Client: The site has a single aromatic residue, a tyrosine on a helix. What does it belong to?

Consultant: A bacterial carrier domain-containing protein, whose site also includes a short strand and loops. All structures and outcomes here are model predictions, untested by experiment.

Client: The target sequence is: MTEILLKIINEILDRNGKESLQTLDVQLSLRNDLGFDSLDLAVLTVKIEDQFGIDIFQNGIVDKVYEIINVVSRSE

The starting antibody Fv, numbered sequentially along each chain, is: VH: QVQLVQSGAEVKETGESLNISCKVSGNDVYGYTISWVRQMPGNGLEWMGRIDFEDLKTNYRPSFQGHVTISADKSTSTAYLQWRSLKASDTAMYYCARGTLIITPNSGTVLIIDIWGQGTMVTVSS VL: EIVMTQSPLTLPVTPGAPASISCRSSQSVVNDDGINLLDWYLQKPGQSPQLLIYLASLRFSGVPDRFSGSGSGTDFTLKISRVEAEDVGVYYCMQDLKLADFGQGTRLEIK

Predicted starting complex, target first:
Amino acid sequence: MTEILLKIINEILDRNGKESLQTLDVQLSLRNDLGFDSLDLAVLTVKIEDQFGIDIFQNGIVDKVYEIINVVSRSE
Amino acid sequence: QVQLVQSGAEVKETGESLNISCKVSGNDVYGYTISWVRQMPGNGLEWMGRIDFEDLKTNYRPSFQGHVTISADKSTSTAYLQWRSLKASDTAMYYCARGTLIITPNSGTVLIIDIWGQGTMVTVSS
Amino acid sequence: EIVMTQSPLTLPVTPGAPASISCRSSQSVVNDDGINLLDWYLQKPGQSPQLLIYLASLRFSGVPDRFSGSGSGTDFTLKISRVEAEDVGVYYCMQDLKLADFGQGTRLEIK
């Protein structure tokens, strides 16, 4: 699960012209630290749903990487 | 940005109790640990133990187990290091340090200690 | 408990010269996922320690690229390609499998 999440985040960063991460700190903010805008978050939602079959925003606001992990882990 | 702010310096006598604190401030609310690290005068760093802020479980280096107590208050985001009865050999600088989870390319997660408090100097006279 | 042994303990360096610090562990610091749980810290005079290198070879945010880490298993090296005056301090390796253990420290000095 975590390897797939890092890959997805790096795909979005690459699309934005930013360097790939070698590791992903679970405390990072998608918006403030990774610089994801609304389109990036939509792309993230689609990629997560494609891989894990869940909508990470279904039950509230998600911004921290660990919040994604928590949502995905509960579904598995 | 996350900061660890420790309580001020202490001058105590042998046999007294002491509680020093480490407050975590910033946007970090979950998924971390606090370690306590001792540095005796003129010496290197010595890891004492840690507390997981999620479940409040502690791990101690055996040499410190029973001599100090590590605890935390989730509601104030504050970790504590406590002595019931100080010894002269407890004279040292004490640091708290945050452990954060990172995701590695191998689908692993590991803790790394990335942020340190400013230190609390404790002087124990006999 | 894993004994972490650094060498040298004191390292006098001419400004602009390279520096190399060795850290050896009494047993493997590789976890079940094959990750080297070996980190490097710098404690500058009068300051708290700061993270330089984590997981043997990854530079922490804001750390200059003249710092690099290498090694695996039980044998690790921190290198500074060109030592600057601001690099003065004590360098520690640390393993963190279950209980953390620091090396005894290497004091880097400008001569």

What about heavy V to W at position 29, in CDR-H1, with light Y to T at framework position 54?

Consultant: That mutant is a poorer predicted binder. Neither it nor the start docks reliably, so contacts cannot say why.

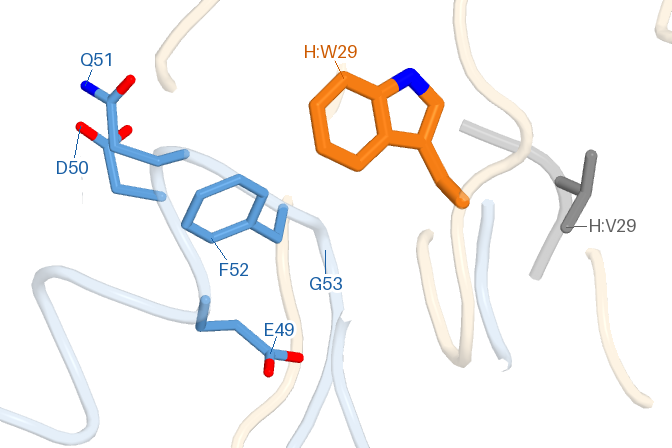
Heavy V to W at position 29, superposed near target E49 to G53, with old side chains gray, new ones orange and target residues blue. Only one of the repeated predictions is pictured each time, with dashes for its possible hydrogen bonds; the discussion ignores those that don't recur across predictions.

Client: And heavy Y to R at position 30, heavy S to V at 107 in CDR-H3, and light Y to L at 54?

Consultant: Also a poorer predicted binder, with no settled placement to interpret. The start remains the parent sequence.

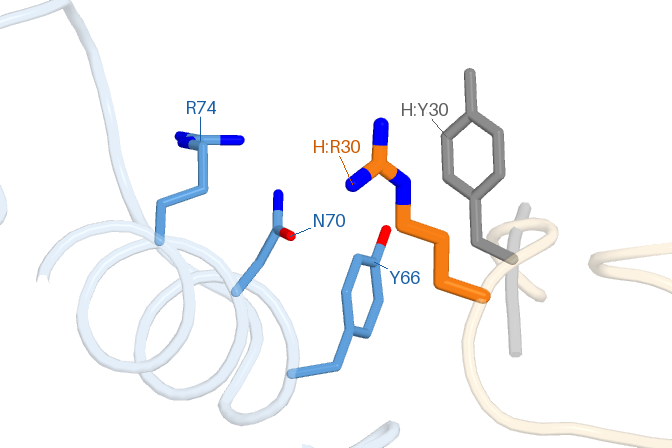
Heavy Y to R at position 30, with target Y66, N70 and R74.

Client: What about heavy S to G at position 107 and L to Y at 111, both in CDR-H3?

Consultant: This is a better predicted binder and becomes the parent sequence. A defined pose appears, with the heavy G107 backbone hydrogen-bonding to target T2, while heavy Y111 makes no lasting contact. Glycine may let the loop bend into place, but either mutation could be responsible.

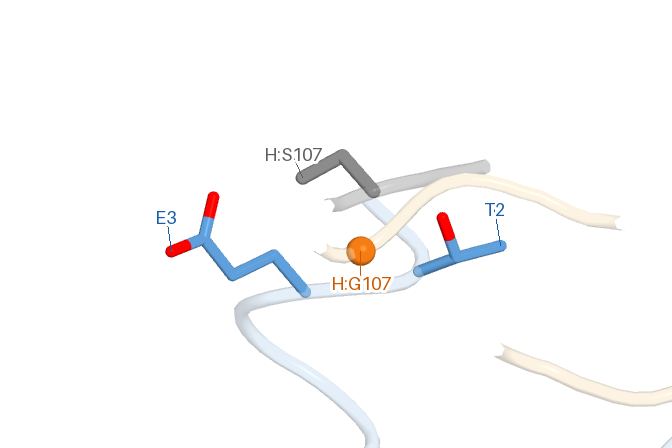
Heavy S to G at position 107, with target T2 and E3.

Client: Heavy Y to T at position 30 and I to K at 103?

Consultant: The mutant is a far poorer predicted binder, with no reliable pose. In the parent sequence, heavy Y30 lies against target Y66 and N70. Heavy I103 nestles among target T2, L6 and L24, pairing backbones with L24. A charge probably suits that greasy patch badly, though losing the ring may matter too.

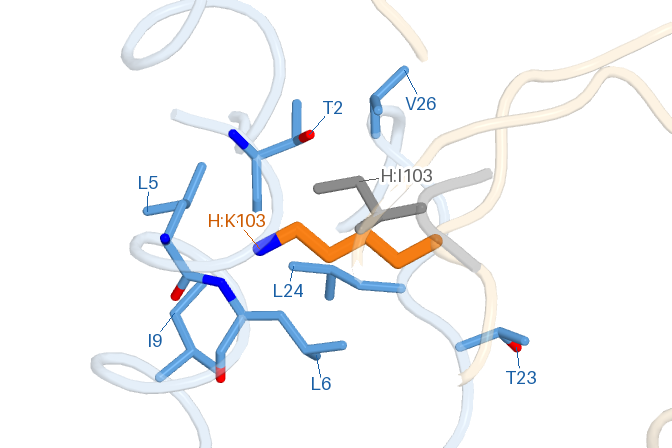
Heavy I to K at position 103, overlaid near target T2, L6 and L24.

Client: How does heavy T to K at position 100, in CDR-H3, fare?

Consultant: It gives a better predicted binder and is carried forward. Threonine hydrogen-bonds to target D25, whereas lysine forms a salt bridge with it. An unfavorable approach of heavy D114 to D25 also disappears. The better charge match seems to outweigh lost packing of heavy P105 and light Y54 on target T23.

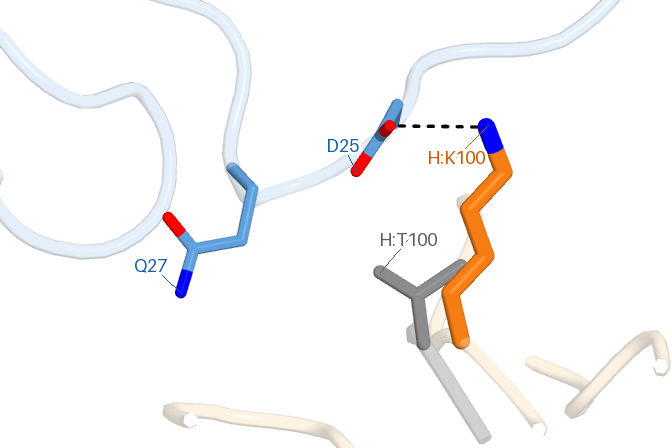
Heavy T to K at position 100, with target D25 and Q27.

Client: What about heavy P to G at position 105, N to H at 106 and G to Y at 107?

Consultant: A much poorer predicted binder results, and its placement is uncertain. Heavy P105 and N106 only graze the target, but G107 bonds to target T2 through its backbone. Moving the glycine and removing the proline may reshape the loop.

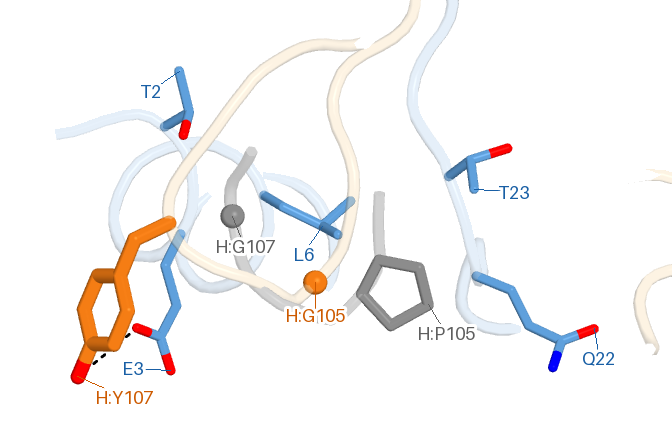
Heavy P to G at position 105 and G to Y at 107, with target T2, E3, L6, Q22 and T23.

Client: Heavy D to N at position 28, in CDR-H1, with light L to V at 58, in CDR-L2?

Consultant: This one is a far poorer predicted binder that fails to dock convincingly. Heavy D28 forms a salt bridge with target K64 and hydrogen bonds with Q27 and Y66. Asparagine keeps the size but drops the charge. Valine may also fall short of target Q22, which light L58 touches.

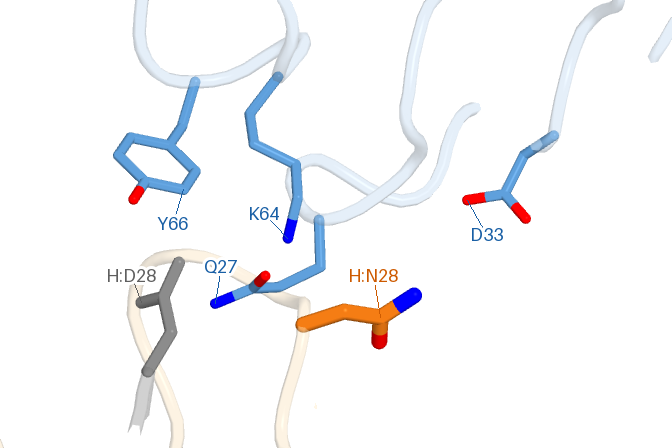
Heavy D to N at position 28, overlaid near target Q27, K64 and Y66.

Client: And heavy V to R at position 29 with Y to S at 30?

Consultant: The pair makes a far poorer predicted binder, without a dependable pose. Heavy V29 only brushes target Q27, but heavy Y30 covers target V26 and Y66 and hydrogen-bonds to N70. Serine is probably too small to do that, though arginine may share the blame.

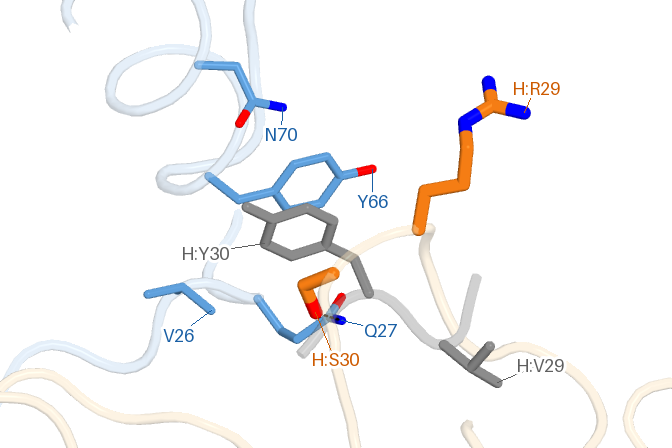
Heavy V to R at position 29 and Y to S at 30, with target V26, Q27, Y66 and N70.

Client: What of heavy D to Y at position 28, heavy Y to V at 30 and light Y to S at 54?

Consultant: Again a far poorer predicted binder with no clear pose. It gives up the charge facing target K64, the ring against Y66, and the tyrosine that hydrogen-bonds to T23. Their separate costs are unknown.

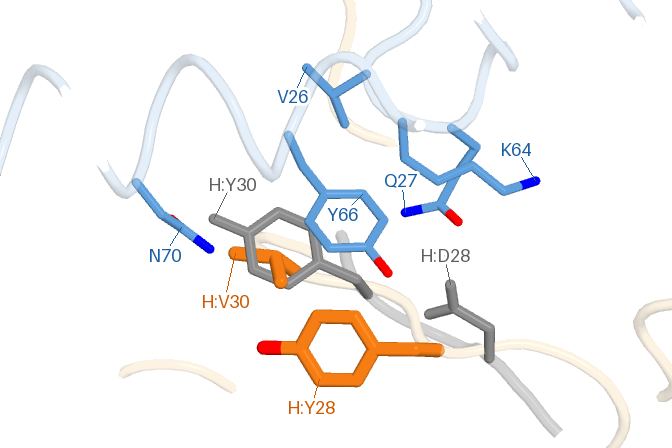
Heavy D to Y at position 28 and Y to V at 30, with target V26, Q27, K64, Y66 and N70.

Client: Heavy L to P at position 101 and I to E at 102, in CDR-H3?

Consultant: They yield a much poorer predicted binder, and the pose is lost. Heavy L101 pairs backbones with target V26, and proline has no amide hydrogen to donate. Heavy I102 rests on target T23 and D25, where glutamate would probably meet repulsion.

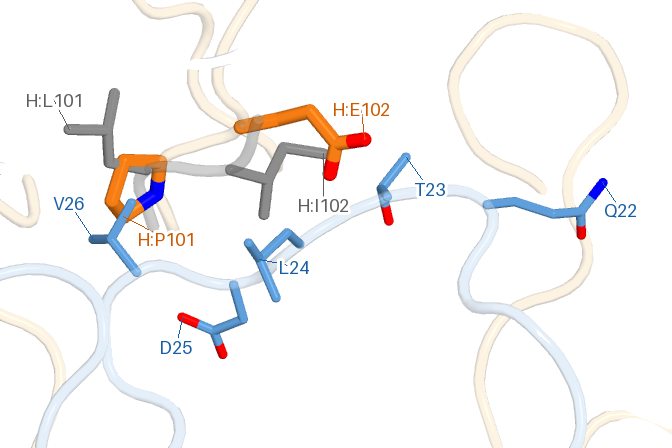
Heavy L to P at position 101 and I to E at 102, overlaid on target Q22 to V26.

Client: What about heavy V to Y at position 29, heavy N to R at 106 and light L to F at 58?

Consultant: This is a poorer predicted binder. Heavy Y29 gains packing on target V26, Q27 and Y66, light F58 adds T23 to Q22, and heavy R106 still only skims target E3. However, heavy D28 loses its salt bridge to K64 and its side-chain hydrogen bonds. The added contacts apparently do not repay that loss.

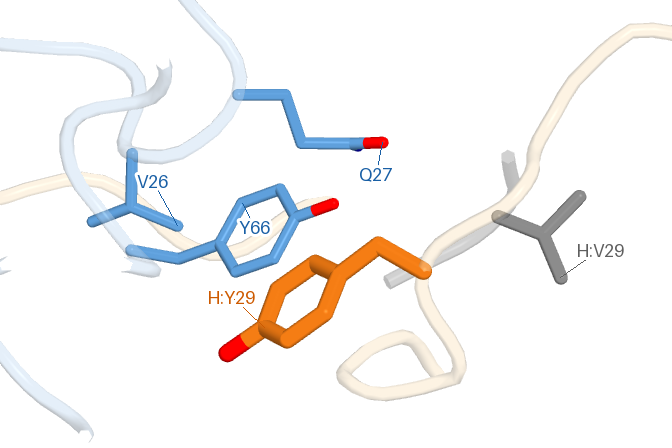
Heavy V to Y at position 29, with target V26, Q27 and Y66.

Client: Heavy I to Y at position 102, P to E at 105 and Y to A at 111?

Consultant: A far poorer predicted binder, with no trustworthy placement. Tyrosine may crowd target T23 and D25, and glutamate puts a charge near target L6. Heavy Y111 has no steady target contact to lose, but could support the loop.

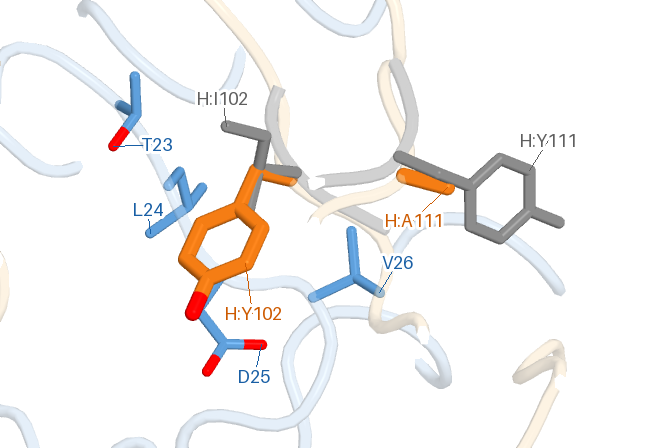
Heavy I to Y at position 102 and Y to A at 111, with target T23 to V26.

Client: And heavy I to L at position 102, heavy P to V at 105, and light D to N at 33, in CDR-L1?

Consultant: This mutant is a far better predicted binder and becomes the parent sequence. Heavy L102 touches target L24 as well as T23 and D25. Where proline only grazes, heavy V105 packs against target L6 and Q22 and pairs backbones with Q22, plausibly using the amide hydrogen proline lacks. The bond to target T2 shifts from heavy G107 to G108, and heavy I103 leaves target V26. Light 33 makes no steady contact either way. No mutation here is isolated, so none can take sole credit.

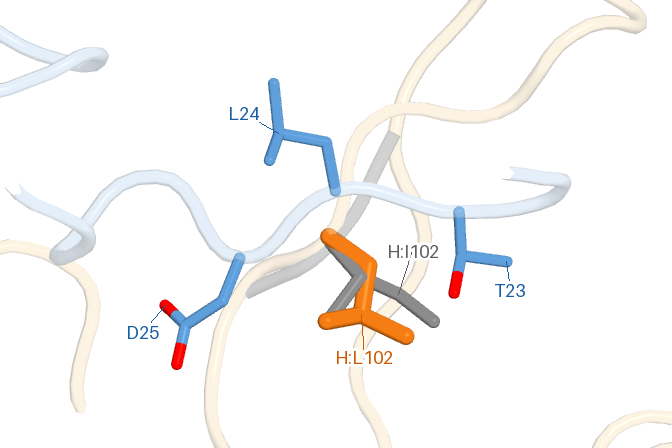
Heavy I to L at position 102, with target T23, L24 and D25.

Client: Light D to S at position 32, in CDR-L1?

Consultant: It is about as good a predicted binder, so the parent sequence stays. Neither side chain holds any contact with the target.

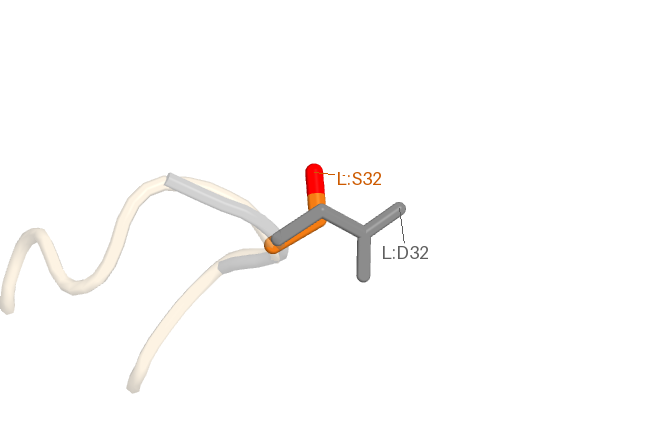
Light D to S at position 32, with no target residue close enough to show.

Client: Heavy E to Q at position 54, in CDR-H2?

Consultant: Predicted binding is essentially unchanged, and the mutation is not kept. Both residues stay clear of the target, so this charge seems unimportant.

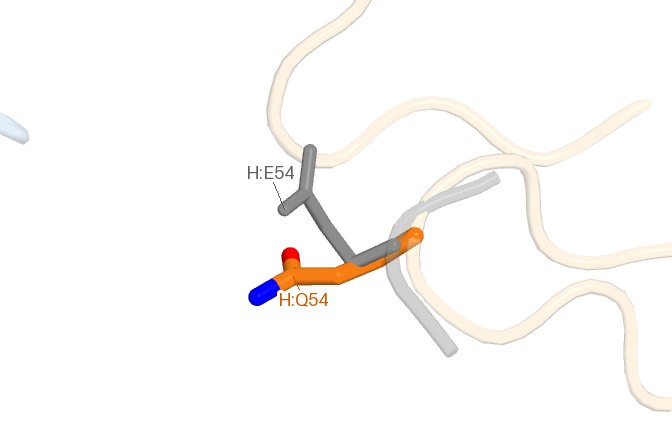
Heavy E to Q at position 54, with no target residue nearby.

Client: What about heavy V to S at position 29, heavy T to Y at 104 and light L to S at 58?

Consultant: Together they make a far poorer predicted binder with no stable pose. Heavy T104 sits just off target L6, Q22 and T23, where a ring may not fit. Serine may also forfeit light L58's packing on Q22, while heavy V29 has little contact to lose.

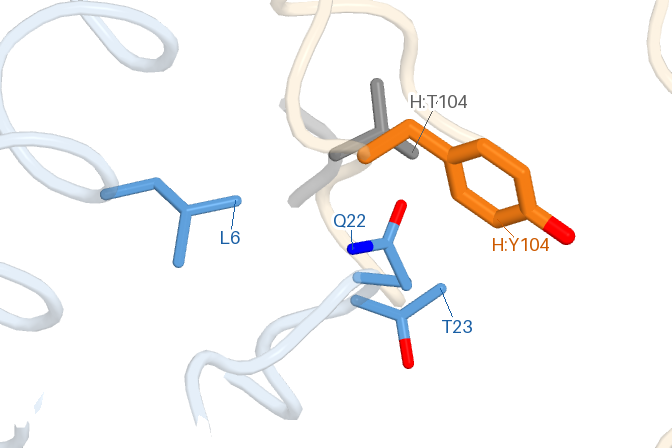
Heavy T to Y at position 104, with target L6, Q22 and T23.

Client: Heavy Y to F at position 32, in CDR-H1?

Consultant: That is a far poorer predicted binder. Tyrosine rests against target Q27, but phenylalanine does not stay in touch. Heavy D28 also loses its backbone bond to Q27 and its packing on Y66. Only a hydroxyl is removed, so that group may help position the loop.

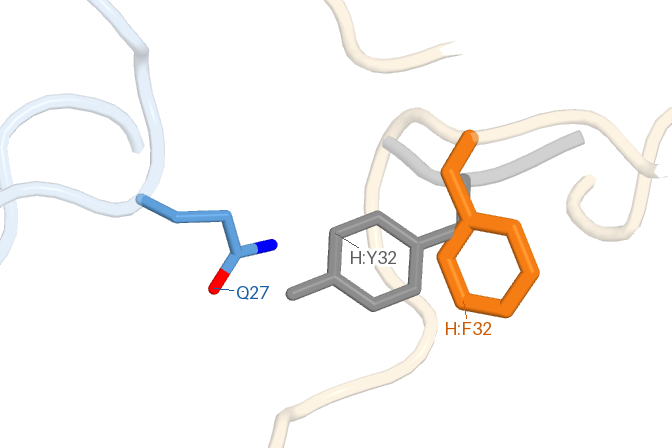
Heavy Y to F at position 32, with target Q27.

Client: And heavy E to Q at position 54 combined with light D to S at 32?

Consultant: The mutant is a comparable predicted binder, and the parent sequence stands. As when changed separately, neither position engages the target.

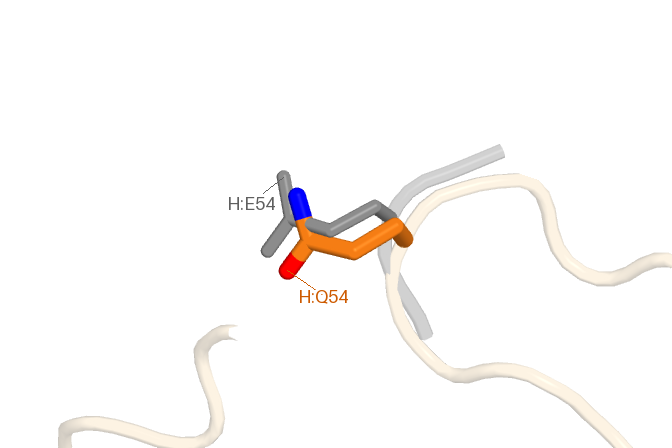
Heavy E to Q at position 54, with no target residue in range.

Client: Which design is best overall?

Consultant: The one with heavy K100, L102, V105, G107 and Y111, plus light N33. It is a far better predicted binder than the start, with a confidently modelled interface.

Its sequence is: VH: QVQLVQSGAEVKETGESLNISCKVSGNDVYGYTISWVRQMPGNGLEWMGRIDFEDLKTNYRPSFQGHVTISADKSTSTAYLQWRSLKASDTAMYYCARGKLLITVNGGTVYIIDIWGQGTMVTVSS VL: EIVMTQSPLTLPVTPGAPASISCRSSQSVVNDNGINLLDWYLQKPGQSPQLLIYLASLRFSGVPDRFSGSGSGTDFTLKISRVEAEDVGVYYCMQDLKLADFGQGTRLEIK

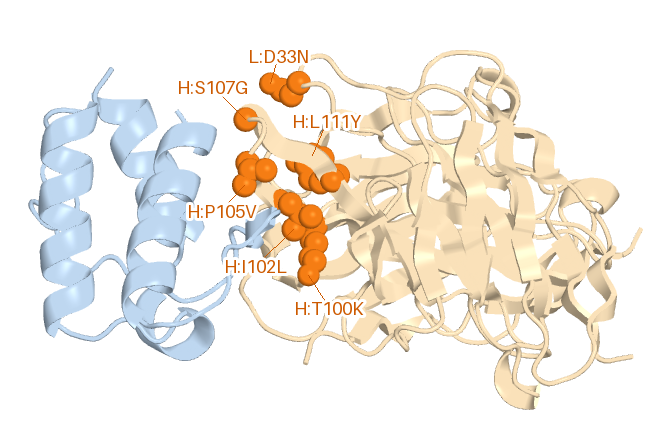
The final complex, with the target pale blue, the binder pale orange and side chains that differ from the start as orange spheres.

Client: So what does this target want?

Consultant: The predictions favor a CDR-H3 that runs along target Q22 to V26, pairing backbones through heavy L101, I103 and V105. They favor aliphatic side chains there and at heavy 102, a positive charge at heavy 100 facing target D25, and glycines at heavy 107 and 108 near T2.

In CDR-H1, they favor an acid at heavy 28 for target K64, tyrosine at 30 against Y66 and N70, and tyrosine at 32 beside Q27. Light Y54 and L58 add contacts with target T23 and Q22.

They disfavor losing the heavy Y32 hydroxyl. Less certainly, since those mutations come in groups, they disfavor proline in the pairing stretch, charges or large rings at heavy 102 to 105, small residues at heavy 30, and bulk that disturbs heavy D28.